Substitutions in a nanobody designed against HPr

The target is the phosphocarrier protein HPr from Bacillota.

Target sequence: MKRYDFTITSDRGLHAQPVATLASIACKSASCVTLEYDGGEIDVSNAIRLMSACISYNDKVSLIVSGSDEDETMEKLKEIVTSQLL

Starting nanobody, numbered sequentially like the target: AVQLQASGGGFVQPGGSLRLSCAASGFSISDYAMGWFRQAPGKEREFVSWISPHGYITYYEDSVKGRFTISRDNSKNTVYLQMNSLRAEDTATYYCAAPQGYDDVDDPGGYAYWGQGTQVTVSS

Every structure and effect described here comes from computational prediction, not from measurement.

Binder S52, in CDR2, hydrogen-bonds to target E36. How would S52K change the interaction?

Prediction: It would weaken it greatly. No reliable complex emerges, and the starting design remains the incumbent, the best so far. Although lysine complements glutamate in charge, it is probably too long to replace serine here.

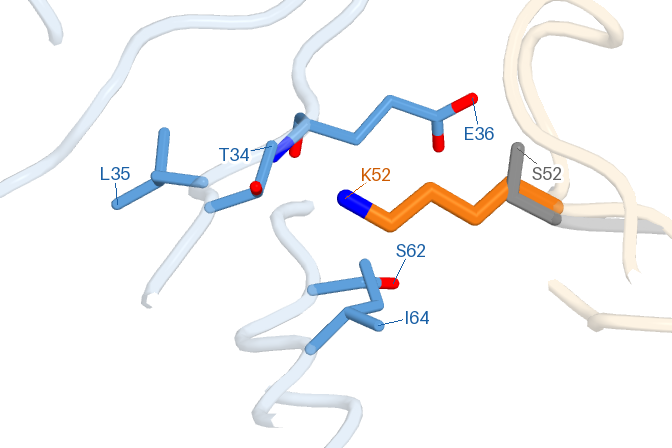
S52K overlaid on the earlier pose near target T34, E36, S62 and I64, with the old side chain gray, the new one orange and target residues blue. Only one of the repeated predictions is pictured each time, with dashes for its possible hydrogen bonds; the description keeps to bonds found in a majority of the models.

How does binding shift, if at all, when S52D replaces the same partner of target E36?

Prediction: It shifts sharply downward, again without a dependable pose. Aspartate cannot donate serine's hydrogen bond and may repel the glutamate. With both charges disfavored, the position seems to suit a small, neutral hydroxyl.

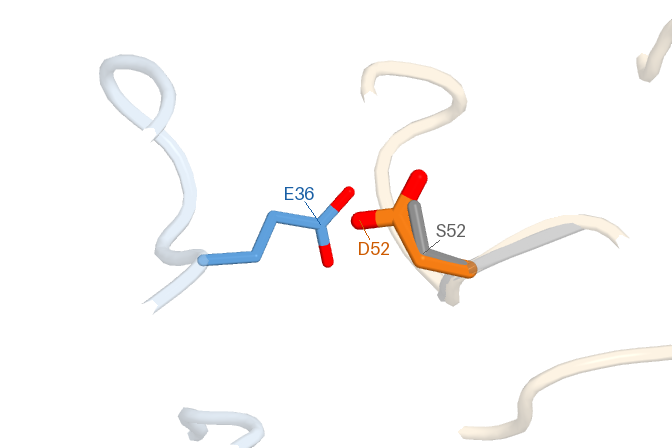
S52D overlaid on the earlier pose beside target E36.

In CDR3, binder P99 rests against target R3. Is binding impaired by P99Y?

Prediction: Yes, severely. The nanobody cannot be placed with confidence, perhaps because an aromatic ring needs more room than the loop has beside this arginine.

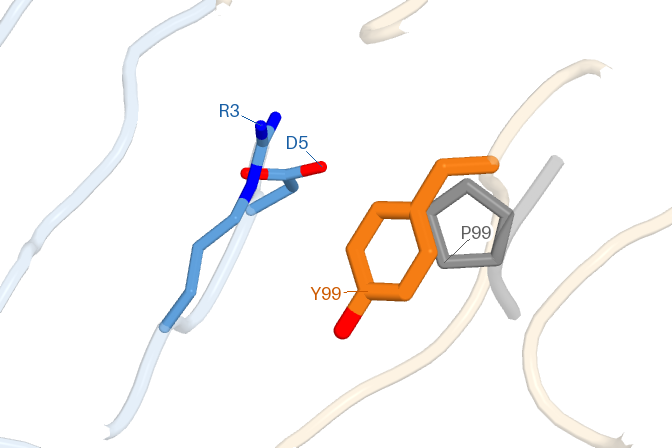
P99Y with target R3 and D5.

Binder Y56, in CDR2, lies against target E36, G39, G40 and E41. It hydrogen-bonds to the target's D38 backbone and, through its own backbone, to E36. What would Y56R do to the interaction?

Prediction: It would weaken it, leaving the pose uncertain. Arginine looks suited to this acidic patch, but charge apparently cannot replace the fit of a flat ring over a glycine-rich turn.

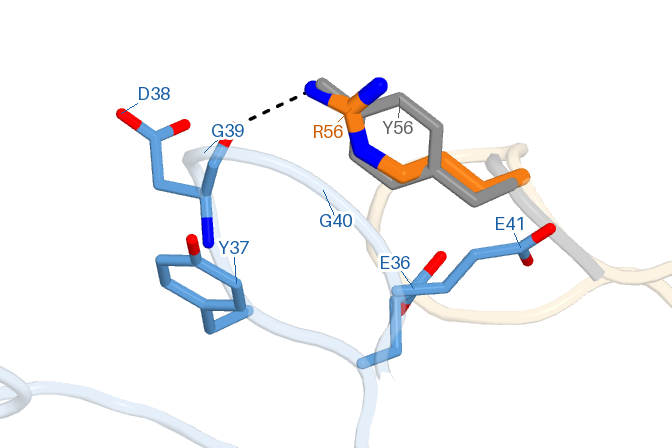
Y56R with target residues E36 through E41.

Binder Y102, in CDR3, touches target Y4 and K78. Which way, if either, does binding move with Y102E?

Prediction: It moves upward, and this variant becomes the incumbent. The glutamate forms salt bridges with target K2 and K78 and contacts Y4 and M74. Elsewhere, the backbone of binder Q100 gains a hydrogen bond to target R3, while binder D104 loses its packing against target K2. Pairing an acid with the nearby lysines plausibly drives the gain.

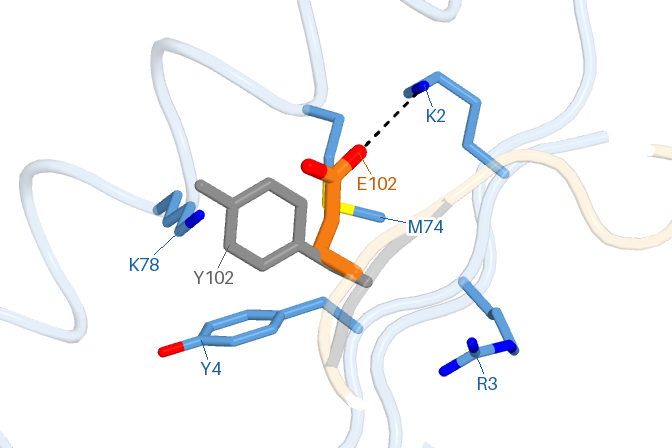
Y102E with target K2, Y4, M74 and K78.

Binder E102 now bridges target K2 and K78. Does E102R impair binding?

Prediction: Yes, badly, and no convincing pose is found. Reversing the charge presumably turns attraction to the lysines into repulsion. The incumbent keeps its glutamate.

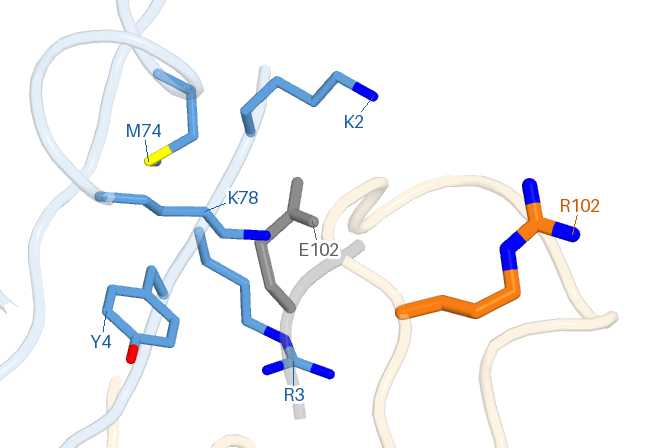
E102R with target K2, Y4, M74 and K78.

This step returns to binder Y56, which covers target E36 and the turn around G39 and G40. How would Y56N alter the interaction?

Prediction: It would weaken it. Asparagine keeps the backbone hydrogen bond to target E36, adds bonds to E36 and the G40 backbone, and still touches E36, G40 and E41. However, it gives up target G39 and the bond to D38. The new polar contacts seem not to repay the loss of tyrosine's reach and surface.

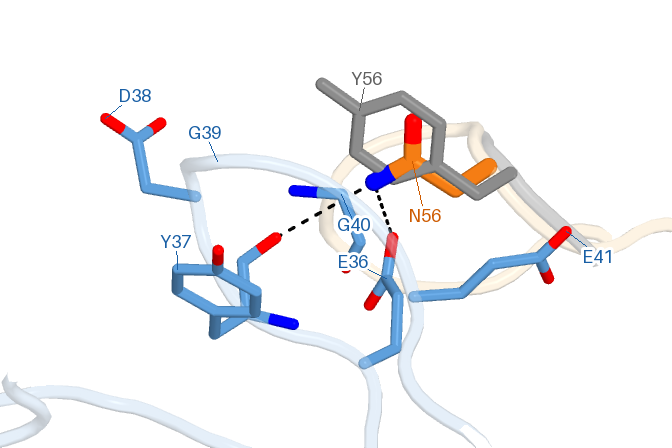
Y56N with target residues E36 through E41.

Binder H54, in CDR2, nestles against target E36, Y37 and D38, and its backbone hydrogen-bonds to E36. Does binding shift with H54S?

Prediction: It shifts far downward, with no trustworthy pose. Serine is probably too small to cover the surface that the histidine ring occupies.

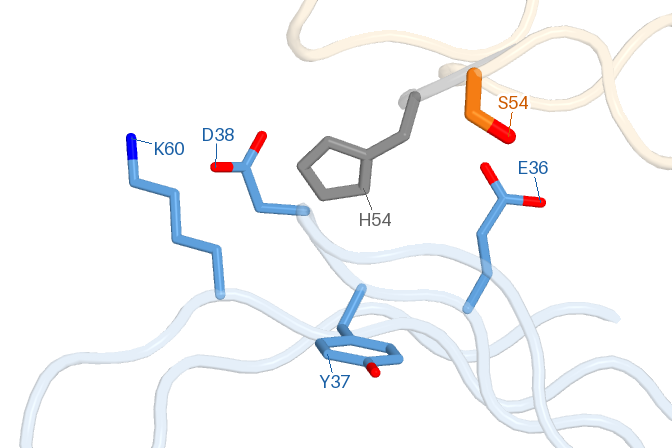
H54S with target E36, Y37, D38 and K60.

Binder I57, also in CDR2, sits against target T34, E41 and I64. Is binding impaired by I57E?

Prediction: Yes, it is impaired. The glutamate still touches target E41 and I64, but loses T34 and brings a like charge close to E41. Binder G55 and Y56 lose their hydrogen bonds to the target, although binder G101 gains a backbone bond with target D5. Repulsion likely unsettles CDR2 where a nonpolar side chain fits comfortably.

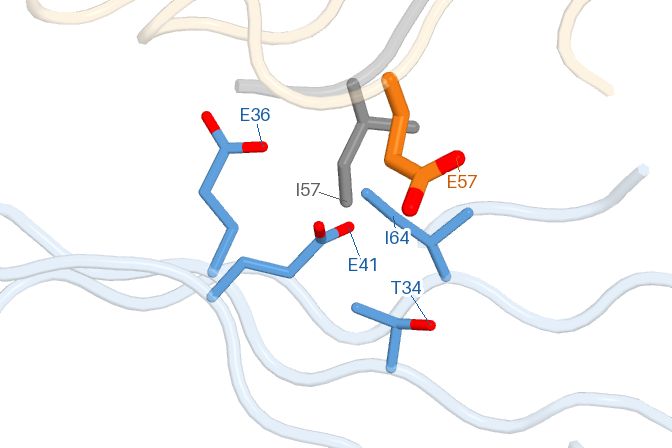
I57E with target T34, E36, E41 and I64.

The incumbent still has P99 against target R3. How would P99A affect the interaction?

Prediction: It would strengthen it, so P99A joins Y102E in the incumbent. Alanine only grazes target R3, but binder G101 gains a backbone-to-backbone hydrogen bond with target D5. Binder E102 loses its salt bridge to target K2 and its contact with M74. Removing the proline ring without adding bulk may let CDR3 settle better along the target strand.

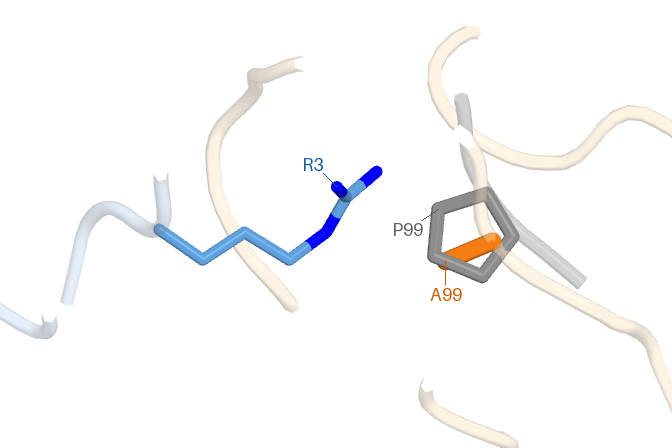
P99A with target R3.

Binder E102 now touches target Y4 and forms a salt bridge with K78, but also lies near the target's acidic E75. Where does E102T take binding?

Prediction: Downward. Threonine keeps contact with target Y4 and K78 but cannot form the salt bridge. That attraction appears to be worth more than relief from the neighboring like charge.

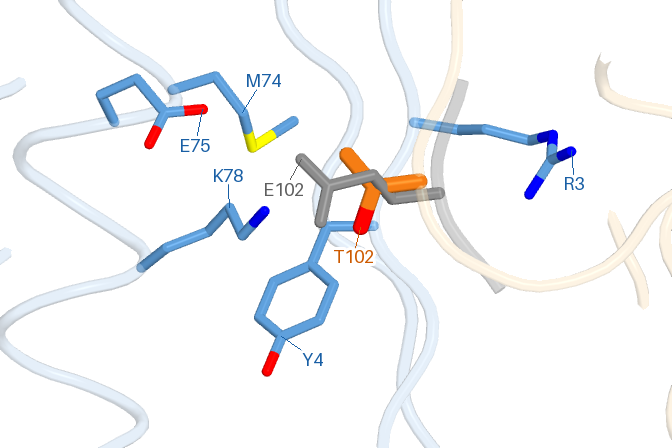
E102T with target Y4, M74, E75 and K78.

Binder Y56 spans target E36 and D38 through E41, with hydrogen bonds to E36 and D38. Does binding suffer with Y56E?

Prediction: Yes, heavily, and the complex has no reliable arrangement. The substitution removes the ring and adds an acid among acids, which may explain why it costs more than arginine or asparagine.

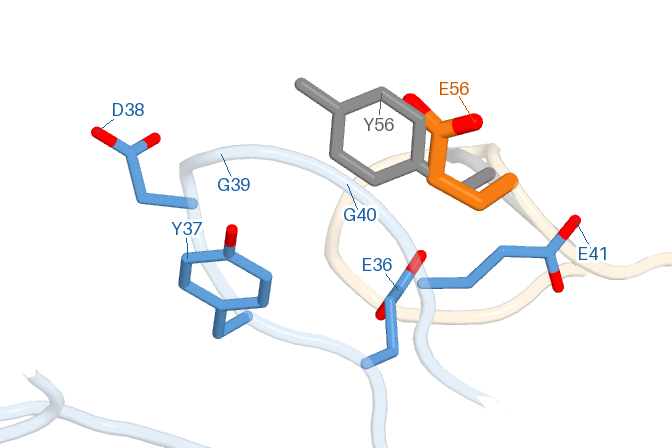
Y56E with target residues E36 through E41.

Binder G101, in CDR3, hydrogen-bonds through its backbone to target R3 and D5. How would G101F change the interaction?

Prediction: It would weaken it. Phenylalanine keeps the bond to target D5 and leans on that residue, but the bond to R3 disappears. Packing is also lost between binder Y56 and target E41, and between binder E102 and target K78. The loop may need glycine's small size or flexibility to make both bonds.

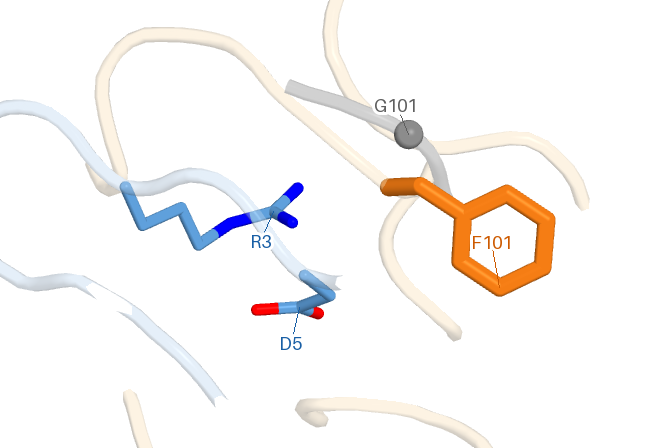
G101F with target R3 and D5.

In CDR2, the backbone of binder G55 hydrogen-bonds to target E36. How does binding shift, if at all, with G55E?

Prediction: It falls steeply, and no credible pose remains. Glutamate could both strain a turn that relies on glycine and repel target E36, and this step cannot separate the two effects.

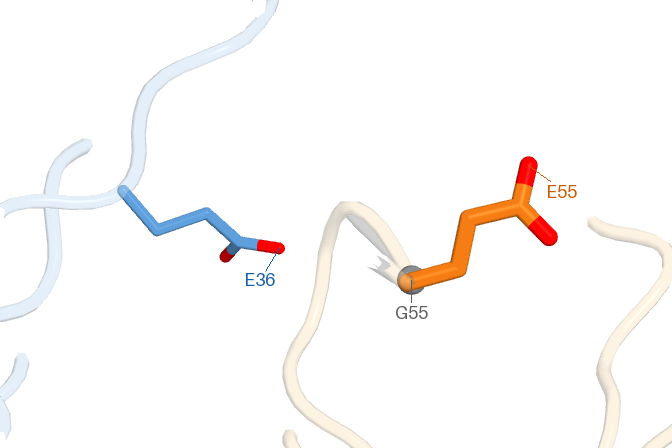
G55E overlaid on the earlier pose beside target E36.

Binder A99 makes only light contact with target R3. Is binding impaired by A99I?

Prediction: Yes, greatly, with the nanobody's placement left in doubt. Together with the tyrosine result, this suggests a tight space: a light contact need not mean there is room for a larger side chain.

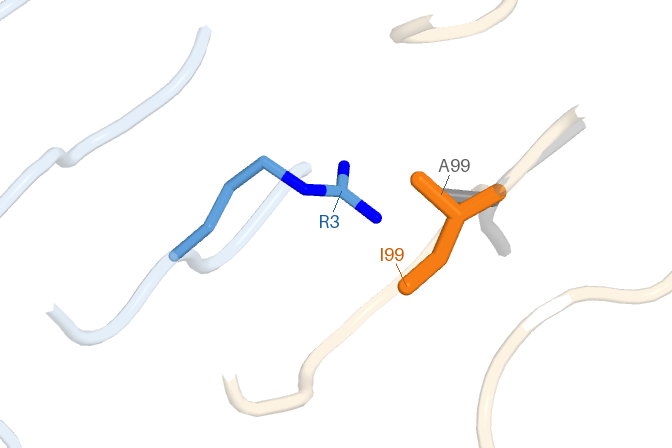
A99I with target R3.

Binder D103, in CDR3, shares a backbone-to-backbone hydrogen bond with target R3. How would D103L change the interaction?

Prediction: It would weaken it greatly, leaving no dependable pose. The contacts do not explain this, since leucine has the same backbone groups. The aspartate side chain may help hold the loop in shape.

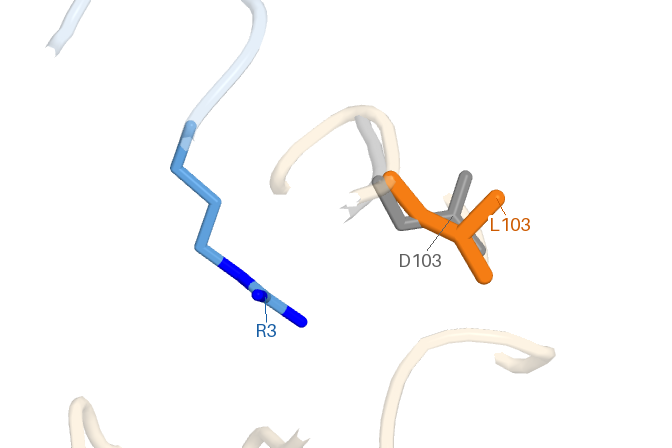
D103L with target R3.

Binder P53, in CDR2, just brushes target D5, E36 and S62. How does binding shift, if at all, with P53I?

Prediction: It shifts upward, and the incumbent takes on P53I. Isoleucine packs against target D5 and makes a backbone hydrogen bond to E36, while binder Y56 loses contact with target E41. Proline has no backbone amide hydrogen, so replacing it probably supplies another donor for the target glutamate. The added packing may help too.

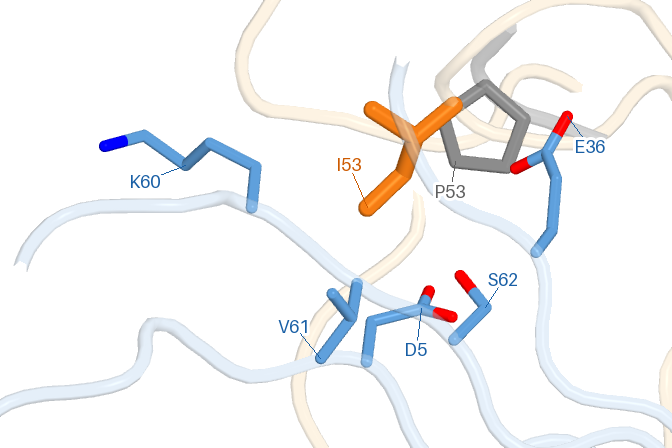
P53I with target D5, E36, K60 and S62.

Binder D104, in CDR3, forms a salt bridge with target K2 and lies near the target's acidic E70 and D71. Is binding impaired by D104E?

Prediction: No, it is roughly preserved, and the incumbent keeps its aspartate. Glutamate stays close to target E70 and D71 but no longer pairs with K2, which suggests that this salt bridge contributes little.

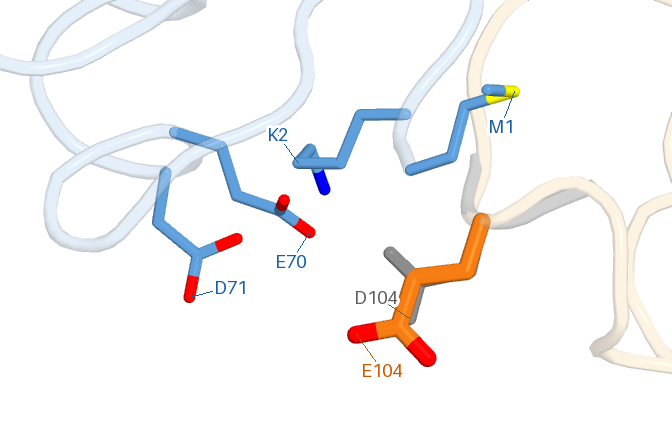
D104E with target K2, E70 and D71.

The best design overall carries P53I/P99A/Y102E. It is predicted to bind far better than the starting nanobody, with moderate confidence in the modelled interface.

Final sequence: AVQLQASGGGFVQPGGSLRLSCAASGFSISDYAMGWFRQAPGKEREFVSWISIHGYITYYEDSVKGRFTISRDNSKNTVYLQMNSLRAEDTATYYCAAAQGEDDVDDPGGYAYWGQGTQVTVSS

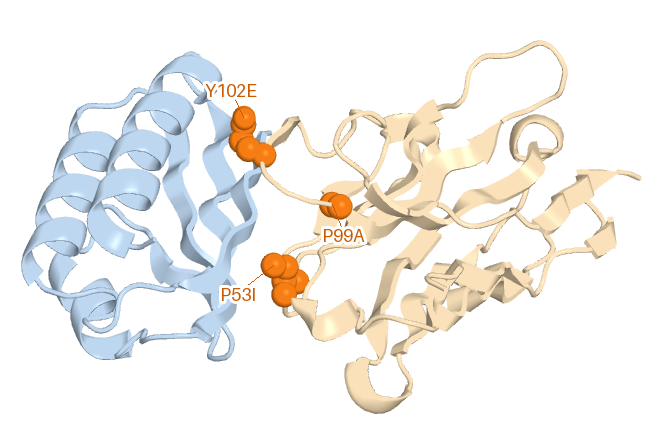
The whole final complex, with the target pale blue, the binder pale orange and the side chains of P53I/P99A/Y102E as orange spheres.

Against HPr, the predictions favor a binder that holds target E36 with CDR2 and the target's first five residues with CDR3. In CDR2, that means a small hydroxyl at 52 and backbone hydrogen bonds to the glutamate from 53 through 56, with isoleucine preferred to proline at 53 and glycine kept at 55. The rings of binder H54 and Y56 cover the adjoining turn, and nonpolar I57 meets target T34 and I64. In CDR3, the predictions favor small residues at 99 and 101, which seem to let the backbone pair with target R3 and D5, along with glutamate at 102 facing target K78 and aspartate at 103. Either acid serves at 104.

The predictions disfavor acids at binder positions 52, 55, 56 and 57, long basic side chains at 52, 56 and 102, loss of the rings at 54 and 56, bulk at 99 and 101, and leucine at 103. A complementary charge appears to help only where the side chain also fits.